The target was the 4Fe-4S ferredoxin-type domain-containing protein from Candidatus Bathyarchaeota archaeon.

Target sequence: MSNRLIFKTRTCEVIIDYDKCIAPKCRFTCVKADRLYGRSILKIADGKPVLAVSMDEASRICNECLACEIHCEWSGGKAVKVVVPL

Starting minibinder sequence: SRPAREFIEEFKEIVRRSSDEDLKELIAKVLIVGKRNGDADMAADNFMLIFKMMEIDDDDLKSRQLSMFKEVVEDGLDEEELKSFLKKYLQ

Folding the sequences together gives this model.
């Protein structure tokens, strides 16, 4: 419960579960993906992916590309989940 | 529309090839968010990586799916029709 980063986006909710996160072993694939495809709302701090901006700014600028989740699934610890309302 | 129907029929084949329910959910989310945001190029890049995770190596199938997917995102089904369709096939 308490070992997670959670932030809202325009239509989704992003959850990073630090208990599953294997950074730096994945070489921060979610942060790299966010830089390549997203809006650079994630950064590296203290060996973990964290927000580079406030939660309010993240919610405004996130393009909801899902690349952070997909790359964490591909080459990370499957720690990033984006909740997409259906 | 014709592209939407063709996309859905071939999409079913992709889903049937995978037994990984997490990947099925992931590809469904990419479709919905891609349609919602109107960004076919970003969604296509996500599709390519998901195809790699599913170990799909049929280049013709991938190419047709990406082409049809871009048309669905830009001109095809509306978001609610897409959601309804995906719920039927990704249960």
């Amino acid at each position: 419960m308490s070992n997670r980063l959670i932030f809202k986006t325009r239509t989704c909710e992003v959850i990073i579960d630090y208990d599953k996160c294997i950074a730096p072993k994945c070489r921060f694939t979610c942060v790299k993906a966010d830089r390549l495809y997203g809006r650079s709302i994630l950064k590296i701090a203290d060996g973990k992916p964290v927000l580079a901006v406030s939660m309010d700014e993240a919610s405004r600028i996130c393009n909801e590309c899902l690349a952070c989740e997909i790359h964490c699934e591909w080459s990370g610890g499957k720690a990033v989940k984006v909740v997409v309302p259906l | 529309s014709r592209p939407a129907r063709e996309f859905i029929e071939e999409f079913k084949e992709i889903v049937r090839r995978s037994s990984d329910e997490d990947l099925k959910e992931l590809i469904a989310k990419v479709l919905i968010v891609g349609k919602r945001n109107g960004d076919a190029d970003m969604a296509a890049d996500n599709f390519m990586l998901i195809f790699k995770m599913m170990e799909i190596d049929d280049d013709d199938l991938k190419s047709r799916q990406l082409s049809m997917f871009k048309e669905v995102v830009e001109d095809g089904l509306d978001e609610e029709e897409l959601k309804s369709f995906l719920k039927k096939y990704l249960q």

All structures and binding effects described here were predicted by computation, and none was measured.

## Round 1: K29R

Binder Lys29, in helix 2, formed a salt bridge with target Glu69, hydrogen-bonded to the Val82 backbone and touched Val84. The K29R variant was predicted to engage the target less strongly than the starting design, which remained the incumbent. Arginine kept all these contacts, so they did not explain the loss.

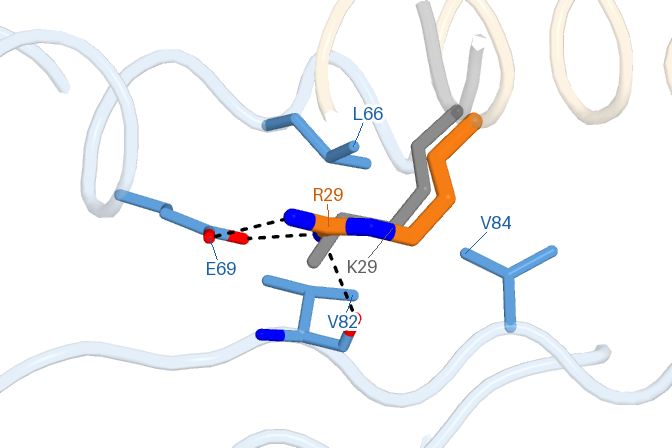
K29R, with the old side chain gray, the new one orange, and target Leu66, Glu69, Val82 and Val84 blue. In every panel, a dashed line is a polar contact in that particular model; some don't hold up in repeat predictions, and the text doesn't count them.

## Round 2: V33I

Binder Val33, in helix 2, rested against target Glu64, Leu66 and Val84. The computed effect of V33I on affinity was severely detrimental. The variant could not be placed reliably on the target, perhaps because the site had no room for another carbon.

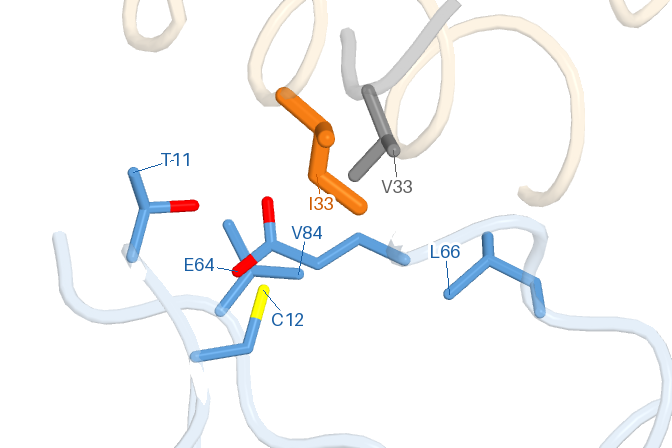
V33I beside target Glu64, Leu66 and Val84.

## Round 3: N46Q

Binder Asn46, in helix 3, hydrogen-bonded to the backbone of target Cys65 and touched Ile70. Set against the incumbent, N46Q was a stronger predicted binder and was carried forward. Gln46 lost the hydrogen bond but lay against target Ala67 and Ile70, while binder Met42 reached target Asn63. The longer side chain probably filled this space better.

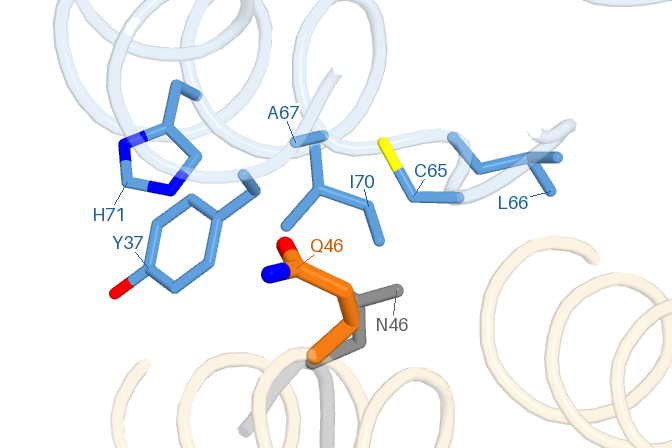
N46Q beside target Cys65, Ala67 and Ile70.

## Round 4: R36N, D45L and K52L

Binder Arg36, in helix 2, hydrogen-bonded to target Thr11 and the Pro85 backbone. In helix 3, Asp45 touched target Tyr37, and Lys52 touched target Trp74. The triple variant was modelled as engaging the target far less strongly than the incumbent. No dependable bound structure emerged, and the loss could not be assigned to one swap.

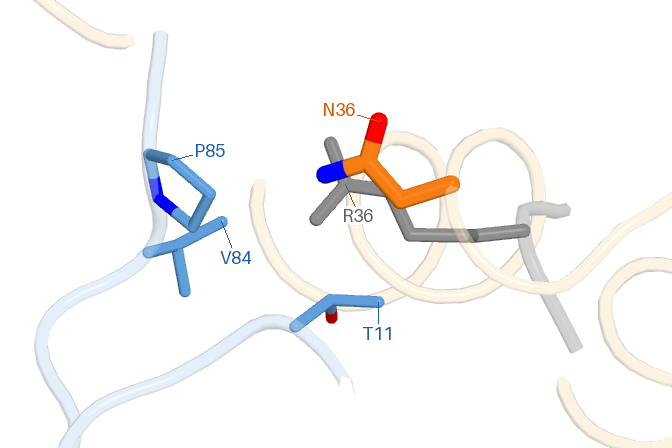
R36N beside target Thr11, Val84 and Pro85.

## Round 5: N37D, D45Y and Q46M

Binder Asn37, in helix 2, hydrogen-bonded to target Arg10 and Glu64. Binder Asp45 touched target Tyr37, and Gln46 met target Ala67 and Ile70. The predicted effect of these swaps on affinity was highly detrimental. The binding geometry was uncertain. Asp37 might have repelled target Glu64, but its contribution was not isolated.

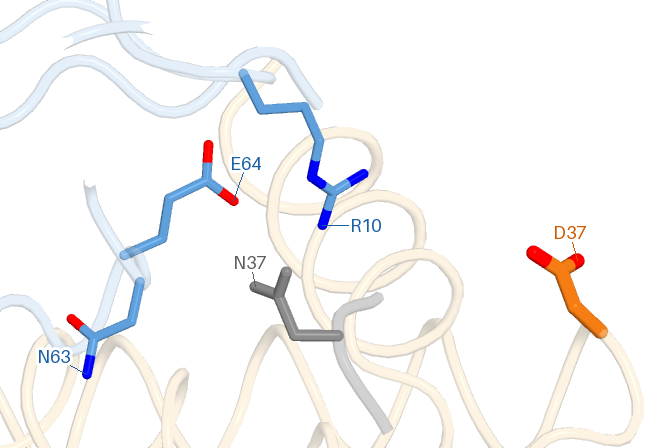
N37D, overlaid on the earlier design's pose, with target Arg10, Asn63 and Glu64.

## Round 6: I50V

Binder Ile50, in helix 3, contacted target Ile70. The I50V variant was an equivalent binder in the prediction, and the incumbent stayed. Valine preserved the contact, suggesting that the extra carbon contributed little.

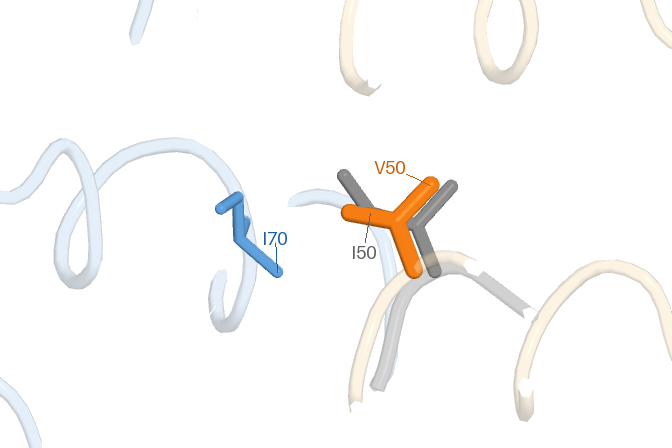
I50V beside target Ile70.

## Round 7: R36E

This swap reversed the charge of binder Arg36, the hydrogen-bond partner of target Thr11 and Pro85. The R36E variant was expected to engage the target far less strongly than the incumbent. Its placement was unresolved, but glutamate cannot donate a hydrogen bond to a backbone carbonyl, which plausibly cost the binder an anchor.

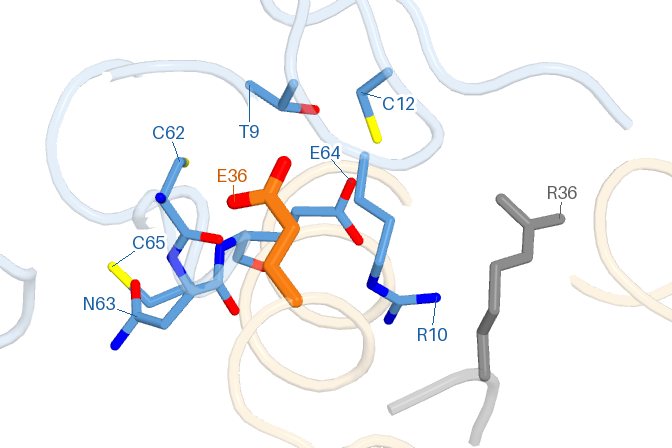
R36E, overlaid on the earlier design's pose, with target Arg10, Cys12 and Glu64.

## Round 8: D45L

Binder Asp45, which touched target Tyr37, was now changed alone. No appreciable effect on affinity was expected from D45L, and it was not retained. Leucine found no lasting contact, while binder Met42 exchanged target Asn63 and Glu64 for Tyr37. The loss in round 4 therefore probably required R36N, K52L or both.

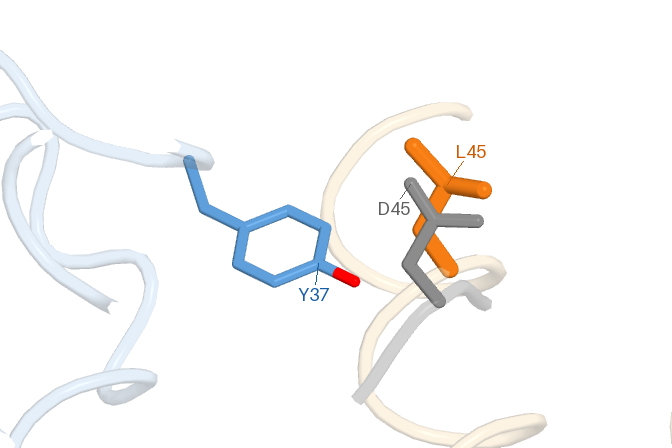
D45L beside target Tyr37.

## Round 9: K83I

Binder Lys83, in helix 5, lay against target Leu86. Compared with the incumbent, K83I was computed to be a stronger binder and replaced it. Isoleucine kept the contact, while binder Arg36 stopped packing against target Thr11. A nonpolar side chain may have suited the target's leucine better than a charged one.

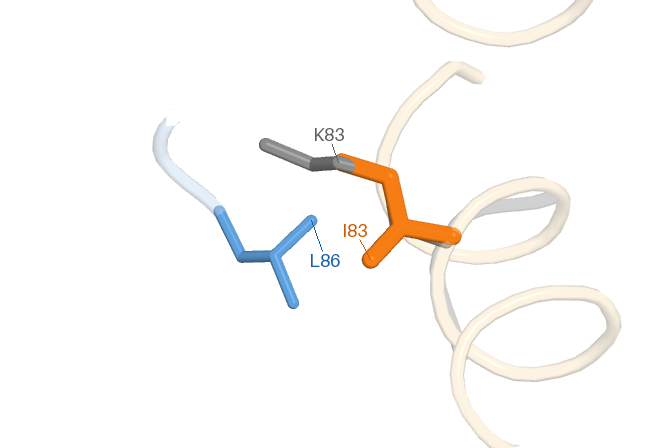
K83I beside target Leu86.

## Round 10: L49V, K52E and Q65F

Binder Leu49, in helix 3, touched target Ile70 and His71. Neither Lys52 nor Gln65, in helix 4, had a persistent target contact at this stage. The variant was predicted to engage the target more strongly than the incumbent, and all three swaps were kept.

Val49 retained both partners and, like Glu52, reached target Trp74. Binder Ile32 gained target Val84, while Phe65 made no stable contact. Better packing around the tryptophan may have helped, although no swap could be credited individually.

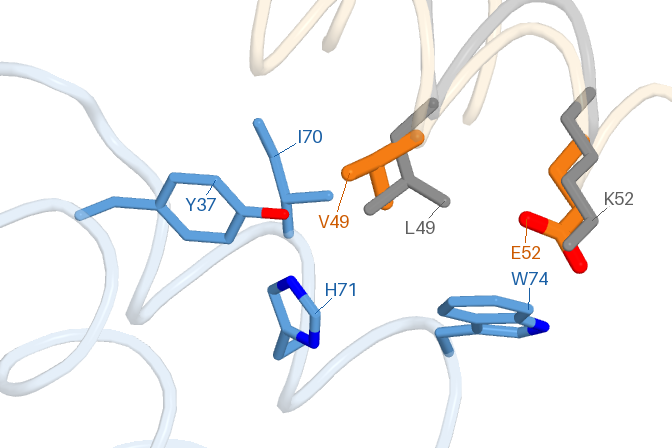
L49V and K52E beside target Tyr37, Ile70, His71 and Trp74.

## Round 11: L26Y

Binder Leu26, in helix 2, sat against target Glu69, Ile70 and Glu73. The modelled effect of L26Y on affinity was detrimental. Tyrosine kept these contacts and hydrogen-bonded to Glu73, but binder Met53 lost that residue, and binder Lys29 lay near the similarly charged target Lys81. The bulky ring may have disturbed its neighbours.

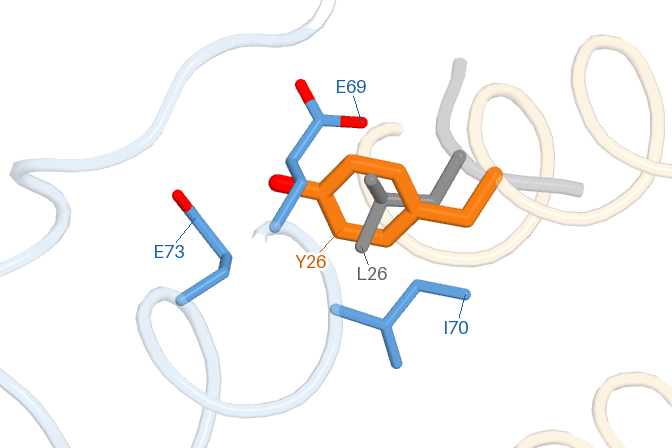
L26Y beside target Glu69, Ile70 and Glu73.

## Round 12: S18T, S19E and L31A

Binder Ser18 and Ser19, in a loop, and Leu31, in helix 2, had no regular contact with the target. Set against the incumbent, the variant was a stronger predicted binder, and its swaps were adopted. The new residues also stayed off the interface, while binder Val30 and Ile83 lost target Leu66 and Leu86, respectively. The contacts did not account for the gain.

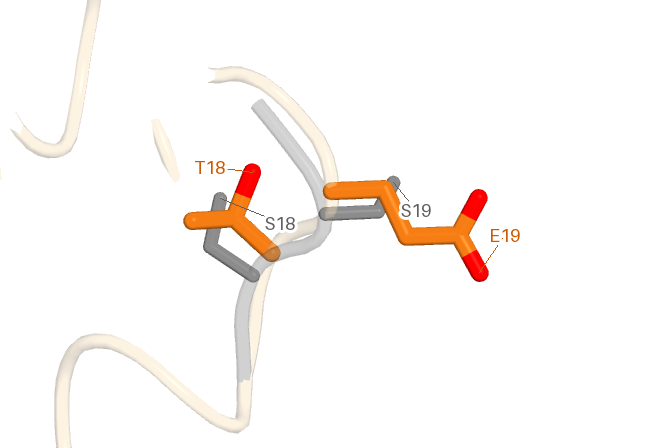
S18T and S19E, with no target residue near enough to draw.

## Round 13: I32V, V33A and D45N

Binder Ile32, in helix 2, grazed target Val84 and Leu86. Val33 met target Glu64, Leu66 and Val84, and Asp45 touched target Tyr37. The variant was computed to engage the target about as strongly as the incumbent, which was retained.

Val32 settled against target Val84, Asn45 kept Tyr37, and Ala33 only brushed Glu64 and Leu66. Binder Lys29 and Val30 gained target Leu66, and Gln46 gained target Cys65, possibly compensating for the smaller side chain at position 33.

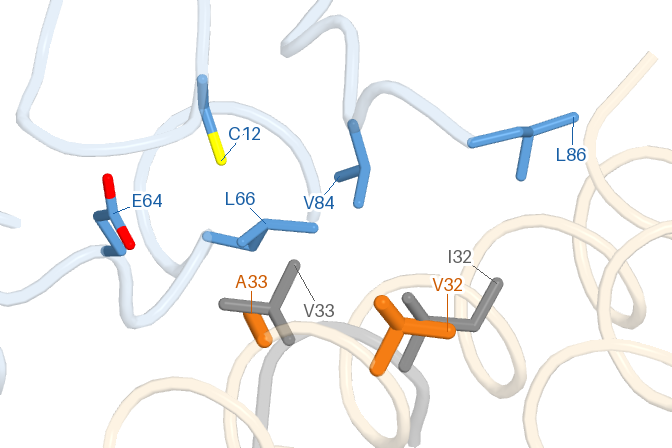
V33A and I32V beside target Glu64, Leu66, Val84 and Leu86.

## Round 14: D22L, K29G and E52L

Binder Asp22, in helix 2, lay near the likewise negative target Glu73. Lys29 held target Glu69, Val82 and Val84, and Glu52 touched target Trp74. The expected effect of these swaps on affinity was detrimental.

Leu22 met target Glu73 and Leu52 kept Trp74, but Gly29 merely skimmed Leu66 and Val84. Among other shifts, binder Glu25 formed a salt bridge with target Lys81, and Val33 lost target Glu64. Removal of Lys29's polar bonds was a plausible cause, though K29G was not tested alone.

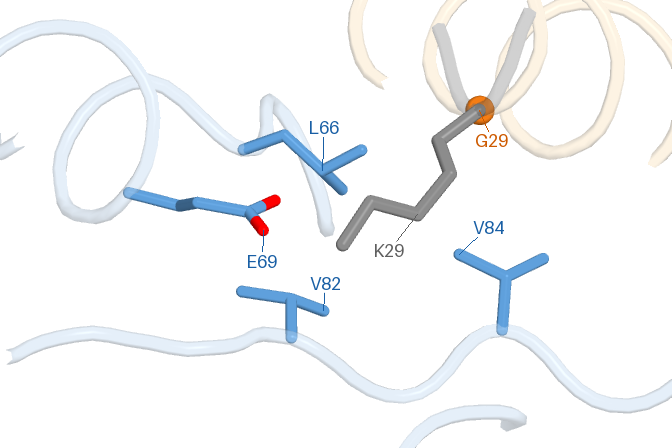
K29G beside target Leu66, Glu69, Val82 and Val84.

## Round 15: E52Q

Binder Glu52 rested on target Trp74. The E52Q variant was predicted to be a binder equivalent to the incumbent and was not adopted. Glutamine made the same contact, suggesting that the negative charge was dispensable.

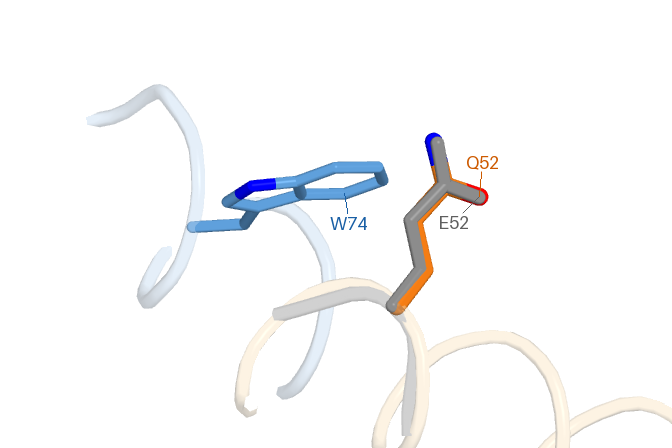
E52Q beside target Trp74.

## Round 16: L26R

Binder Leu26 still lay against target Glu69, Ile70 and Glu73. In the model, the L26R variant engaged the target less strongly than the incumbent. Arginine formed salt bridges with both glutamates but lost Ile70 and approached the positive target Lys81, while binder Val49 lost target Tyr37. Reduced nonpolar packing and charge repulsion probably outweighed the new bridges.

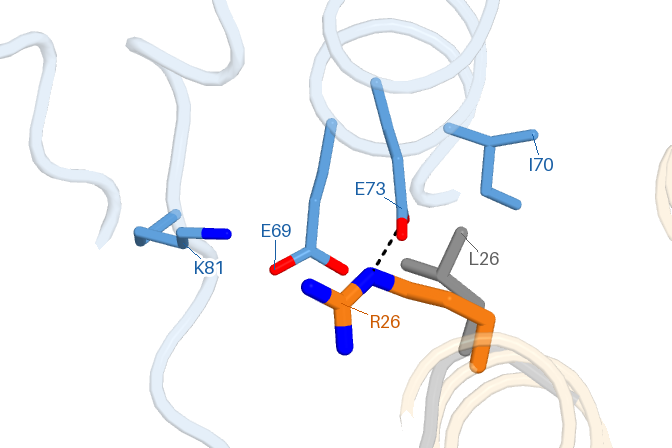
L26R beside target Glu69, Ile70, Glu73 and Lys81.

## The final design and the target's preferences

The best design came from round 12 and carried S18T, S19E, L31A, N46Q, L49V, K52E, Q65F and K83I. It was predicted to bind far better than the start, with a confidently modelled interface.

Final sequence: SRPAREFIEEFKEIVRRTEDEDLKELIAKVAIVGKRNGDADMAADQFMVIFEMMEIDDDDLKSRFLSMFKEVVEDGLDEEELISFLKKYLQ

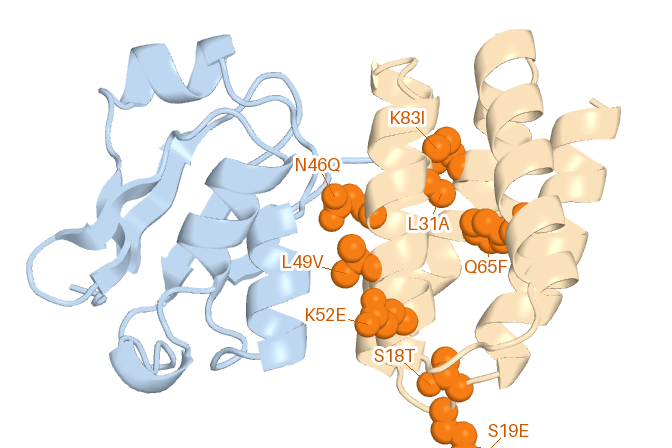
The final complex, with the target pale blue, the binder pale orange and side chains that differ from the start as orange spheres.

Binder helices 2 and 3 carried the interface, with Lys87 and Leu90 of helix 5 covering target Leu86. On helix 2, the predictions favoured leucine at 26 against target Ile70, lysine at 29 for Glu69 and the Val82 backbone, and a small nonpolar residue at 33. They also supported keeping Arg36 for the target's Pro85 backbone and, less certainly, Asn37 for target Arg10 and Glu64.

On helix 3, they favoured glutamine at 46 and aliphatic residues at 49 and 50 around target Ile70, with either glutamate or glutamine at 52 against Trp74. Binder Met42 and Met53 added packing but were never varied, and position 45 tolerated some change.

The predictions argued against tyrosine or arginine at 26, arginine and probably glycine at 29, isoleucine at 33 and glutamate at 36. At position 26, a well-fitting leucine was preferred even over side chains that added hydrogen bonds or salt bridges.